A tyrosine, the only aromatic residue of the site, lay on a helical surface of the target that was rich in lysine and arginine and bordered by a strand. The target was a type II toxin-antitoxin system RelE/ParE family toxin from Chloroflexota, or possibly one domain of it, and the binder was a 94-residue minibinder. All structures and binding effects described here were inferred by computation, not observed.

Target sequence: MYEILLTREAQKDYQKLAKSVARRINQCLDNLRENPLQYPQAIPLKGKLAGSYRWRTGDWRVVYEVNTDEQIVIVLQITHRSKVYK

Starting binder: QEFLFRYSPLRGAVLVLGEAIAEAAKSDPELKRKFEELSKAADEFVEAEEFSESLYRKISSLIAELKASSDPETREELDYLRELVERKKREYNQ

Co-folded model of the target and the binder:
Amino acid sequence: MYEILLTREAQKDYQKLAKSVARRINQCLDNLRENPLQYPQAIPLKGKLAGSYRWRTGDWRVVYEVNTDEQIVIVLQITHRSKVYK
Amino acid sequence: QEFLFRYSPLRGAVLVLGEAIAEAAKSDPELKRKFEELSKAADEFVEAEEFSESLYRKISSLIAELKASSDPETREELDYLRELVERKKREYNQ
Repeated sequence: MYEILLTREAQKDYQKLAKSVARRINQCLDNLRENPLQYPQAIPLKGKLAGSYRWRTGDWRVVYEVNTDEQIVIVLQITHRSKVYK
Repeated sequence: QEFLFRYSPLRGAVLVLGEAIAEAAKSDPELKRKFEELSKAADEFVEAEEFSESLYRKISSLIAELKASSDPETREELDYLRELVERKKREYNQ
């Protein structure tokens, strides 16, 4: 399984989640522990975020990087879909 | 270096529990204290290199105490938290 690490920014995003959203995000993070590159849920990002992935769960997105050699995932952001152009 | 928070299912369940009891904890200092102790013990349990019987028993006791004074929905969250504690214990033995 992969180790899941949140950056300081992602930790702030995570800790402010309402209960129902937190449950959904926890399920997403548990899925990342098993396989962060699972097709088709893991979507490679382009442009400024090239080298990162996104995983969508409901109206939320988890943006993360994967280091397969060390078996780690670094979660960069947890954002609501309505804030996607930020 | 950079401060990184290590996620685990147990820490995730503690977060959800904290949200579930947040309003009640504002006016119940004992509830707030028990949750804070549980949260700290859970963090230590996840970070420990080897199984700690004392942390396991402390967490189990705090879960039981919280269940005794909780509504049915909160008791379900605590049952799930207990399940995750047992899963983590099994992981130490692998």

In the starting model, the binder's first strand paired with the target, binder Phe5 and Tyr7 making backbone hydrogen bonds with target Leu6 and Ile4, respectively. The binder's first helix lay against target Tyr14, Lys19, Ala22, Arg23, Asn26 and Arg33, and Glu77 on its fourth helix formed a salt bridge with target Arg23. Each step mutated the parent, meaning the best design up to that point.

## Step 1: A20L/E77L

A20L/E77L pushed predicted binding downward. In the binder's first helix, Leu20 packed on target Lys19, which alanine had only grazed, but binder Glu19 lost its contact with that lysine. Leu77, being uncharged, gave up the salt bridge to target Arg23. Either mutation could have been responsible, and neither was kept.

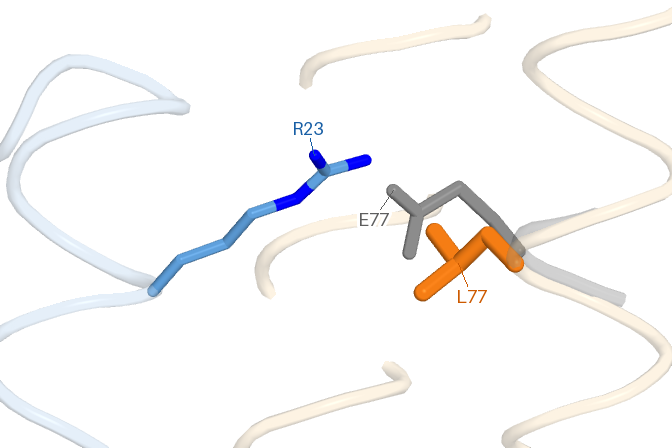
E77L near target Arg23, with the old side chain in gray, the new one in orange and target residues in blue. In every panel, a dashed line is a polar contact in that particular model; the text counts only contacts that most of the models share.

## Step 2: G12P

With G12P, modelled binding became far worse. Gly12, in the binder's first helix, had hydrogen-bonded through its backbone to target Asn26, whereas the proline variant could not be placed on the target with confidence. Proline adds bulk and lacks an amide hydrogen, and either might have disturbed this close approach.

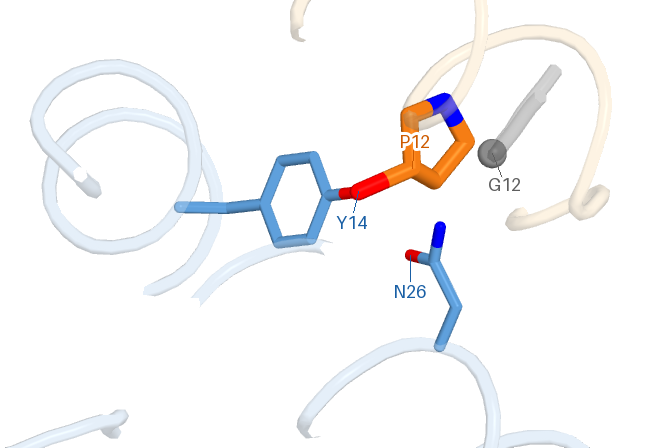
G12P with target Tyr14 and Asn26.

## Step 3: F5W

The F5W variant was predicted to bind more tightly than the parent. Tryptophan preserved the strand's backbone hydrogen bond to target Leu6 and its packing on Leu6 and Gln11, and also reached target Tyr14. The larger ring probably covered more of this surface. Elsewhere, binder Glu73 gained a salt bridge with target Arg23. This variant became the parent.

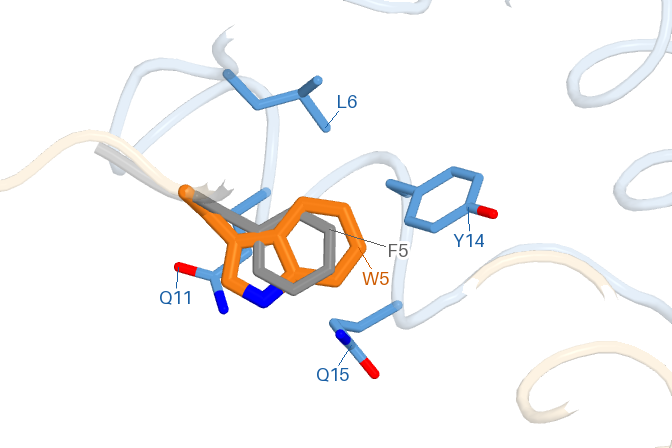
F5W with target Leu6, Gln11, Tyr14 and Gln15.

## Step 4: F3I/R11L

F3I/R11L in the binder weakened computed binding. Loop residue 3 exchanged glancing contacts with target Arg8 and Gln11 for equally faint ones with Leu6, Thr7 and Arg8, while helix residue 11 only brushed target Tyr14 in either form. Binder Glu2 gained packing on target Thr7, but the Glu73 salt bridge disappeared. These peripheral changes did not clearly explain the decline, and the pair was discarded.

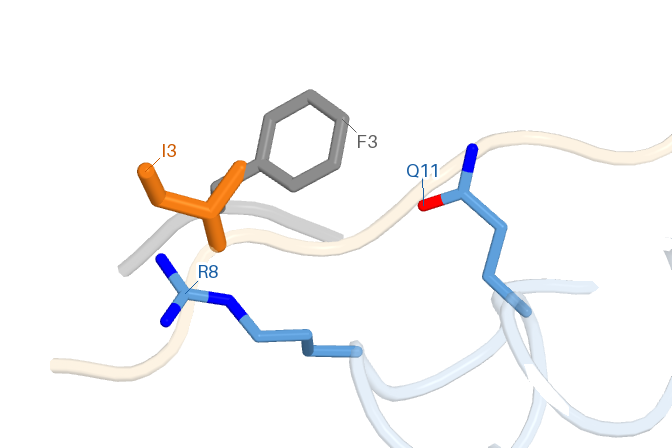
F3I with target Arg8 and Gln11.

## Step 5: R6P/Y80R

R6P/Y80R was expected to make binding stronger, and both mutations were carried forward. In the binder strand, Pro6 still packed on target Leu5 but lost arginine's packing and salt bridge with target Glu3. Residue 80, in the fourth helix, had no lasting target contact before or after. The contacts did not account for the gain. Proline may have stiffened the strand, but neither mutation was tested alone.

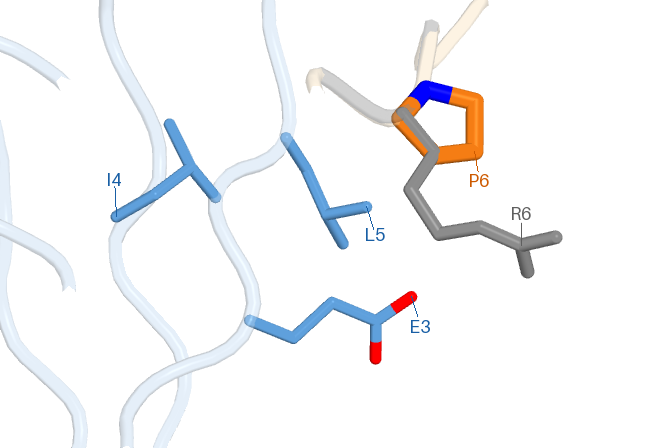
R6P with target Glu3, Ile4 and Leu5.

## Step 6: R90E

The binder was altered by R90E, and its predicted grip stayed about as it was. Neither side chain at this fourth-helix position engaged the target, so the charge reversal was presumably too remote to matter. The parent was retained.

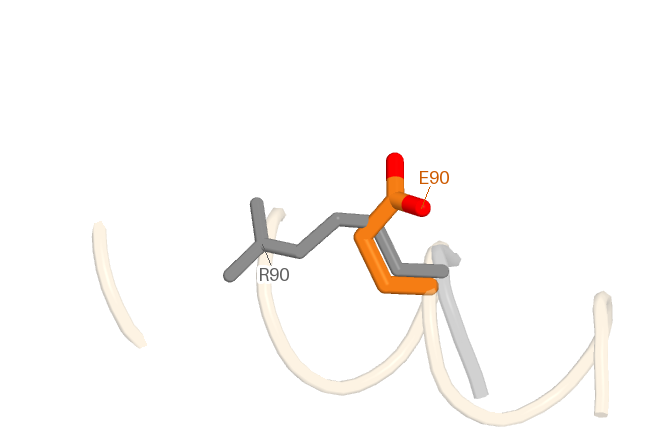
R90E, with no target residue near enough to be drawn.

## Step 7: L15K

L15K pushed predicted binding sharply upward and gave a new parent. Leu15, in the binder's first helix, had packed on target Tyr14 and Ala22. Lysine kept both contacts, added packing on target Gln15 and Leu17, and hydrogen-bonded to the backbone of those two residues. A target helix gives way to a loop here, so the amino group probably capped exposed carbonyls while the aliphatic stem stood in for leucine. Binder Tyr7 also shifted its packing from target Tyr14 to Asn26, and binder Glu19 gained contact with target Ala18.

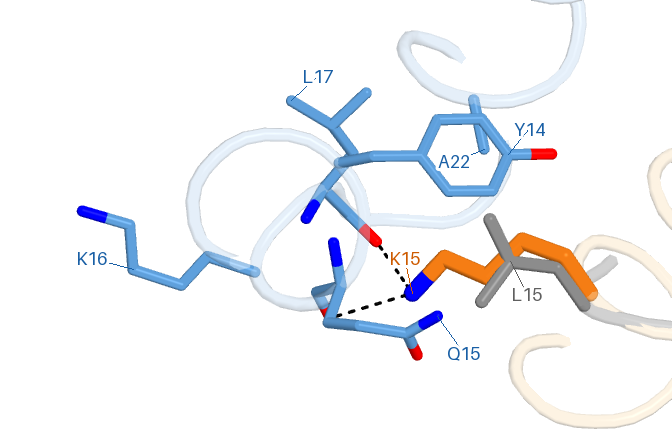
L15K with target Tyr14, Gln15, Lys16, Leu17 and Ala22.

## Step 8: L4I/W5L

When it came to L4I/W5L, modelled binding got worse. In the binder strand, Ile4 kept target Leu5 but lost Thr7. Leu5 of the binder retained the backbone hydrogen bond and the contact with target Gln11, yet no longer packed on target Leu6 or Tyr14. The decline was consistent with a need for a large ring at position 5, although L4I may have contributed. Both mutations were dropped.

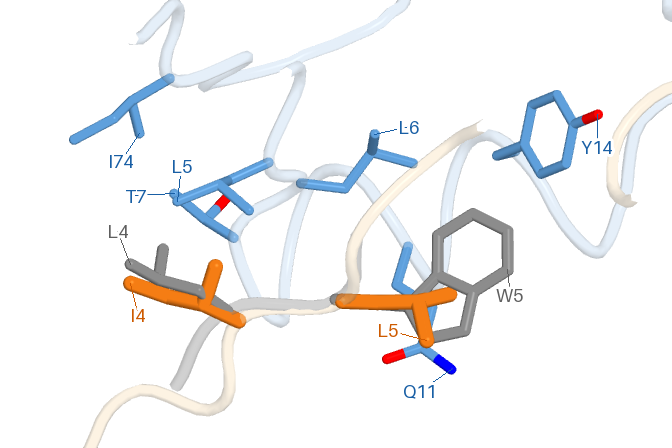
L4I/W5L with target Leu5, Leu6, Thr7, Gln11, Tyr14 and Ile74.

## Step 9: G12Q

Taken alone, G12Q was predicted to bind far less tightly than the parent. As with proline, no reliable bound arrangement emerged to replace the one in which binder Gly12 bonded to target Asn26. Because glutamine retains its amide hydrogen, a lack of room for a side chain was the simpler explanation for both results.

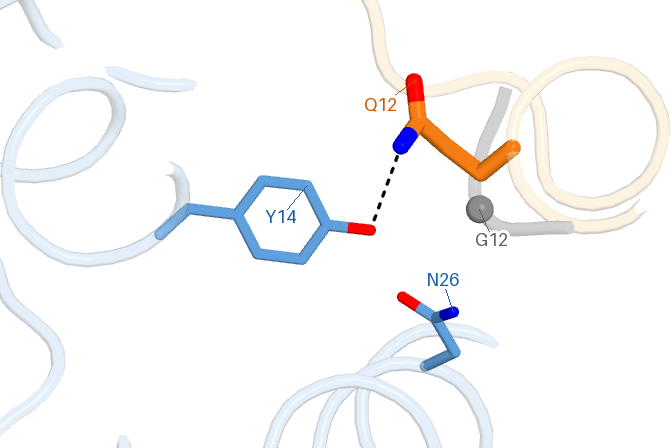
G12Q with target Tyr14 and Asn26.

## Step 10: L4K

L4K in the binder strand left computed binding essentially unchanged. Lysine packed on target Leu5 and Thr7, as leucine had, and also touched target Leu6 and Ile74. Its long stem apparently substituted for leucine, but the extra contacts brought no evident benefit, and Leu4 was retained.

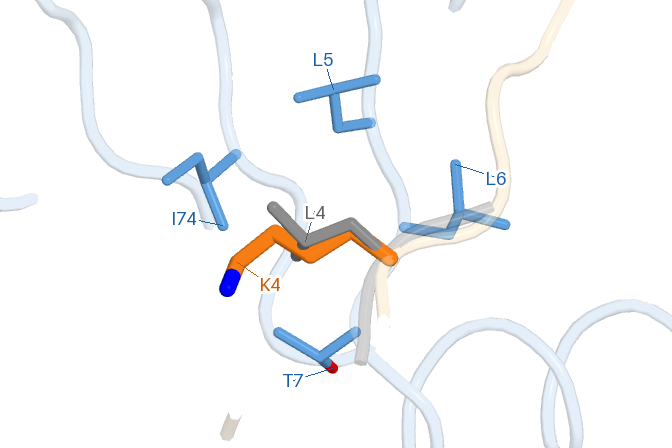
L4K with target Leu5, Leu6, Thr7 and Ile74.

## Step 11: E73D

E73D was expected to make binding neither stronger nor weaker. In the parent, binder Glu73 now paired with target Lys19, and the shorter aspartate made no steady contact. This salt bridge, whose partner varied between models, therefore seemed to contribute little. Glu73 stayed in place.

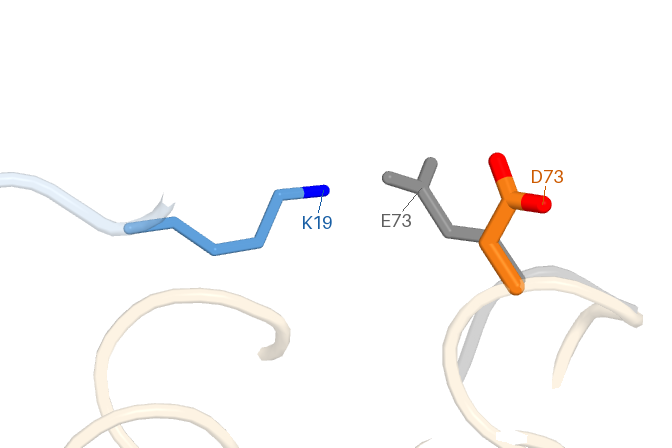
E73D with target Lys19.

## Step 12: K15Q

The binder was altered by K15Q, which greatly loosened its predicted grip. Glutamine packed only on target Tyr14, losing the contacts with Ala22, Gln15 and Leu17 and both hydrogen bonds to the target backbone. Binder Glu19 also left target Ala18. A shorter, neutral side chain apparently could not do the work of lysine.

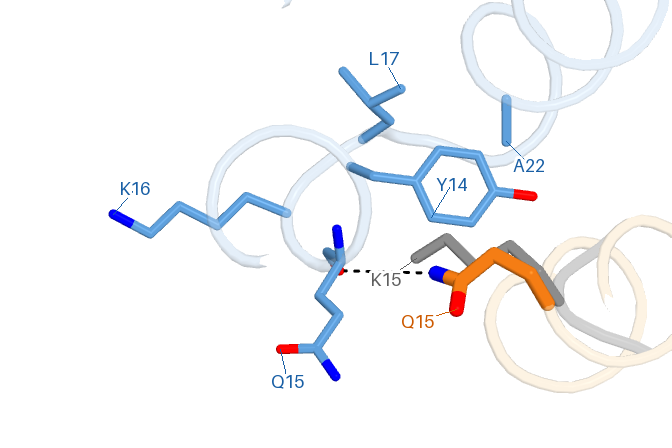
K15Q with target Tyr14, Gln15, Lys16, Leu17 and Ala22.

## Step 13: A20W

A20W drove predicted binding steeply downward. Tryptophan packed on target Lys19, which binder Ala20 had scarcely reached, and binder Phe3 gained packing on target Arg8 and Gln11. These added contacts did not explain the loss. Together with step 1, the result suggested that bulk at position 20 disturbed the seating of the binder's first helix.

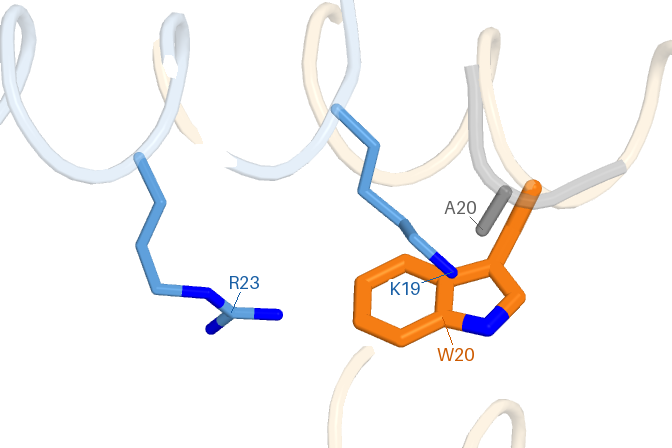
A20W with target Lys19 and Arg23.

## Step 14: K15R

With K15R, modelled binding became much worse. Arginine kept the positive charge and hydrogen-bonded to the backbone of target Tyr14, Gln15 and Leu17. However, it packed only on Tyr14 and Gln15, giving up Leu17 and Ala22, and binder Glu19 again lost target Ala18. Charge and hydrogen bonding thus seemed insufficient, perhaps because the broad guanidinium group fitted less snugly than lysine's compact tip.

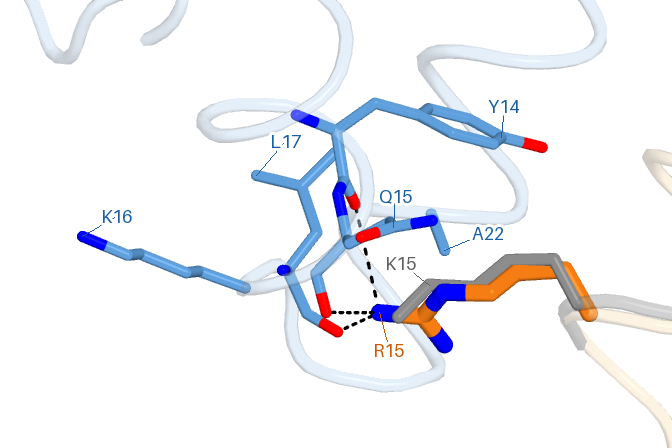
K15R with target Tyr14, Gln15, Lys16, Leu17 and Ala22.

## Step 15: P6R/K15M

The P6R/K15M variant was predicted to bind far less tightly than the parent. Binder Arg6 regained packing on target Glu3, though without the earlier salt bridge. Met15 matched lysine's packing partners but made neither hydrogen bond. Binder Val16 gained contact with target Lys19, while binder Tyr7 and Glu19 lost packing on target Asn26 and Ala18, respectively. The missing amino group was a plausible cause, but the effect of removing proline could not be separated from it.

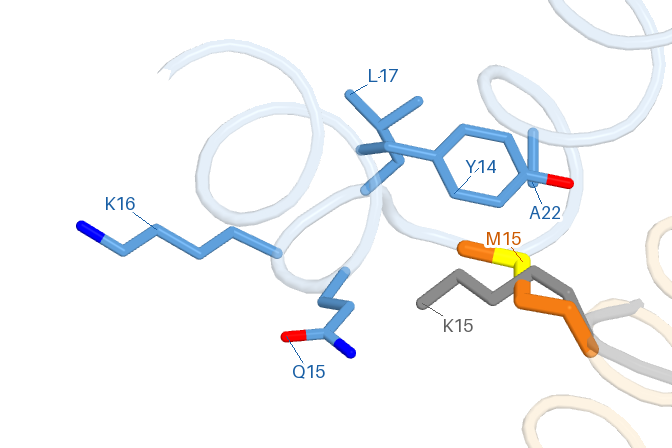
K15M with target Tyr14, Gln15, Lys16, Leu17 and Ala22.

## Step 16: P6I/E77K

P6I/E77K in the binder greatly weakened computed binding. Ile6 packed on target Leu5, as proline had. Lys77 replaced the salt bridge to target Arg23 with a positive charge close to both Lys19 and Arg23, and binder Lys15 lost its packing on target Gln15. Repulsion was a likely cause, although the loss of proline may also have mattered. The parent was retained.

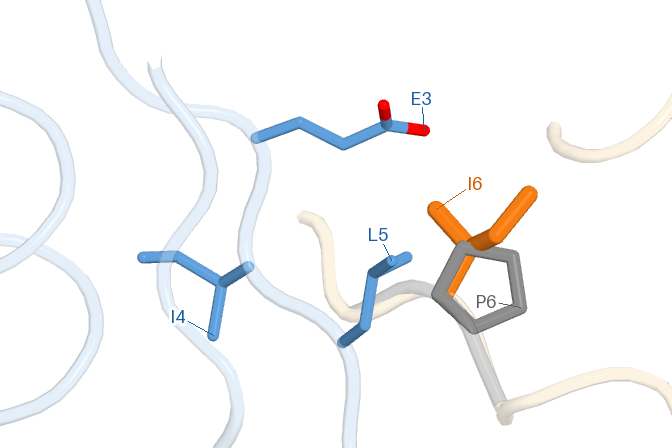
P6I with target Glu3, Ile4 and Leu5.

## Resulting design and site preferences

The best design was the one from step 7, carrying F5W/R6P/L15K/Y80R. Its interface was modelled with confidence, and its predicted binding was far better than that of the starting binder.

Final binder: QEFLWPYSPLRGAVKVLGEAIAEAAKSDPELKRKFEELSKAADEFVEAEEFSESLYRKISSLIAELKASSDPETREELDRLRELVERKKREYNQ

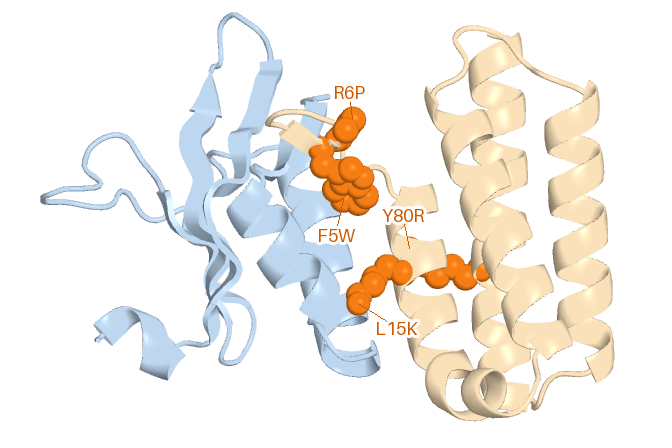
The final complex, with the target in pale blue, the binder in pale orange and side chains that differ from the start as orange spheres.

The predictions favored a binder strand paired with target Ile4 and Leu6, with a large aromatic residue at position 5, best tryptophan, reaching target Tyr14. Binder Tyr7, never mutated, packed on target Ile4, Asn26, Leu29 and Arg33 and hydrogen-bonded to Asp30. Position 4 accepted leucine or lysine. Proline at position 6 was favored only in combination with Arg80.

In the binder's first helix, the models favored glycine at position 12 against target Asn26, alanine at position 20, and lysine at position 15, which combined close packing with hydrogen bonds to the backbone of target Gln15 and Leu17. Glutamate at position 77 appeared to suit target Arg23, although it was never changed alone, while the mutations at positions 73 and 90 made little difference. The predictions argued against adding a side chain at position 12, enlarging residue 20, replacing Lys15 even with arginine and, more tentatively, placing positive charge opposite target Lys19 and Arg23.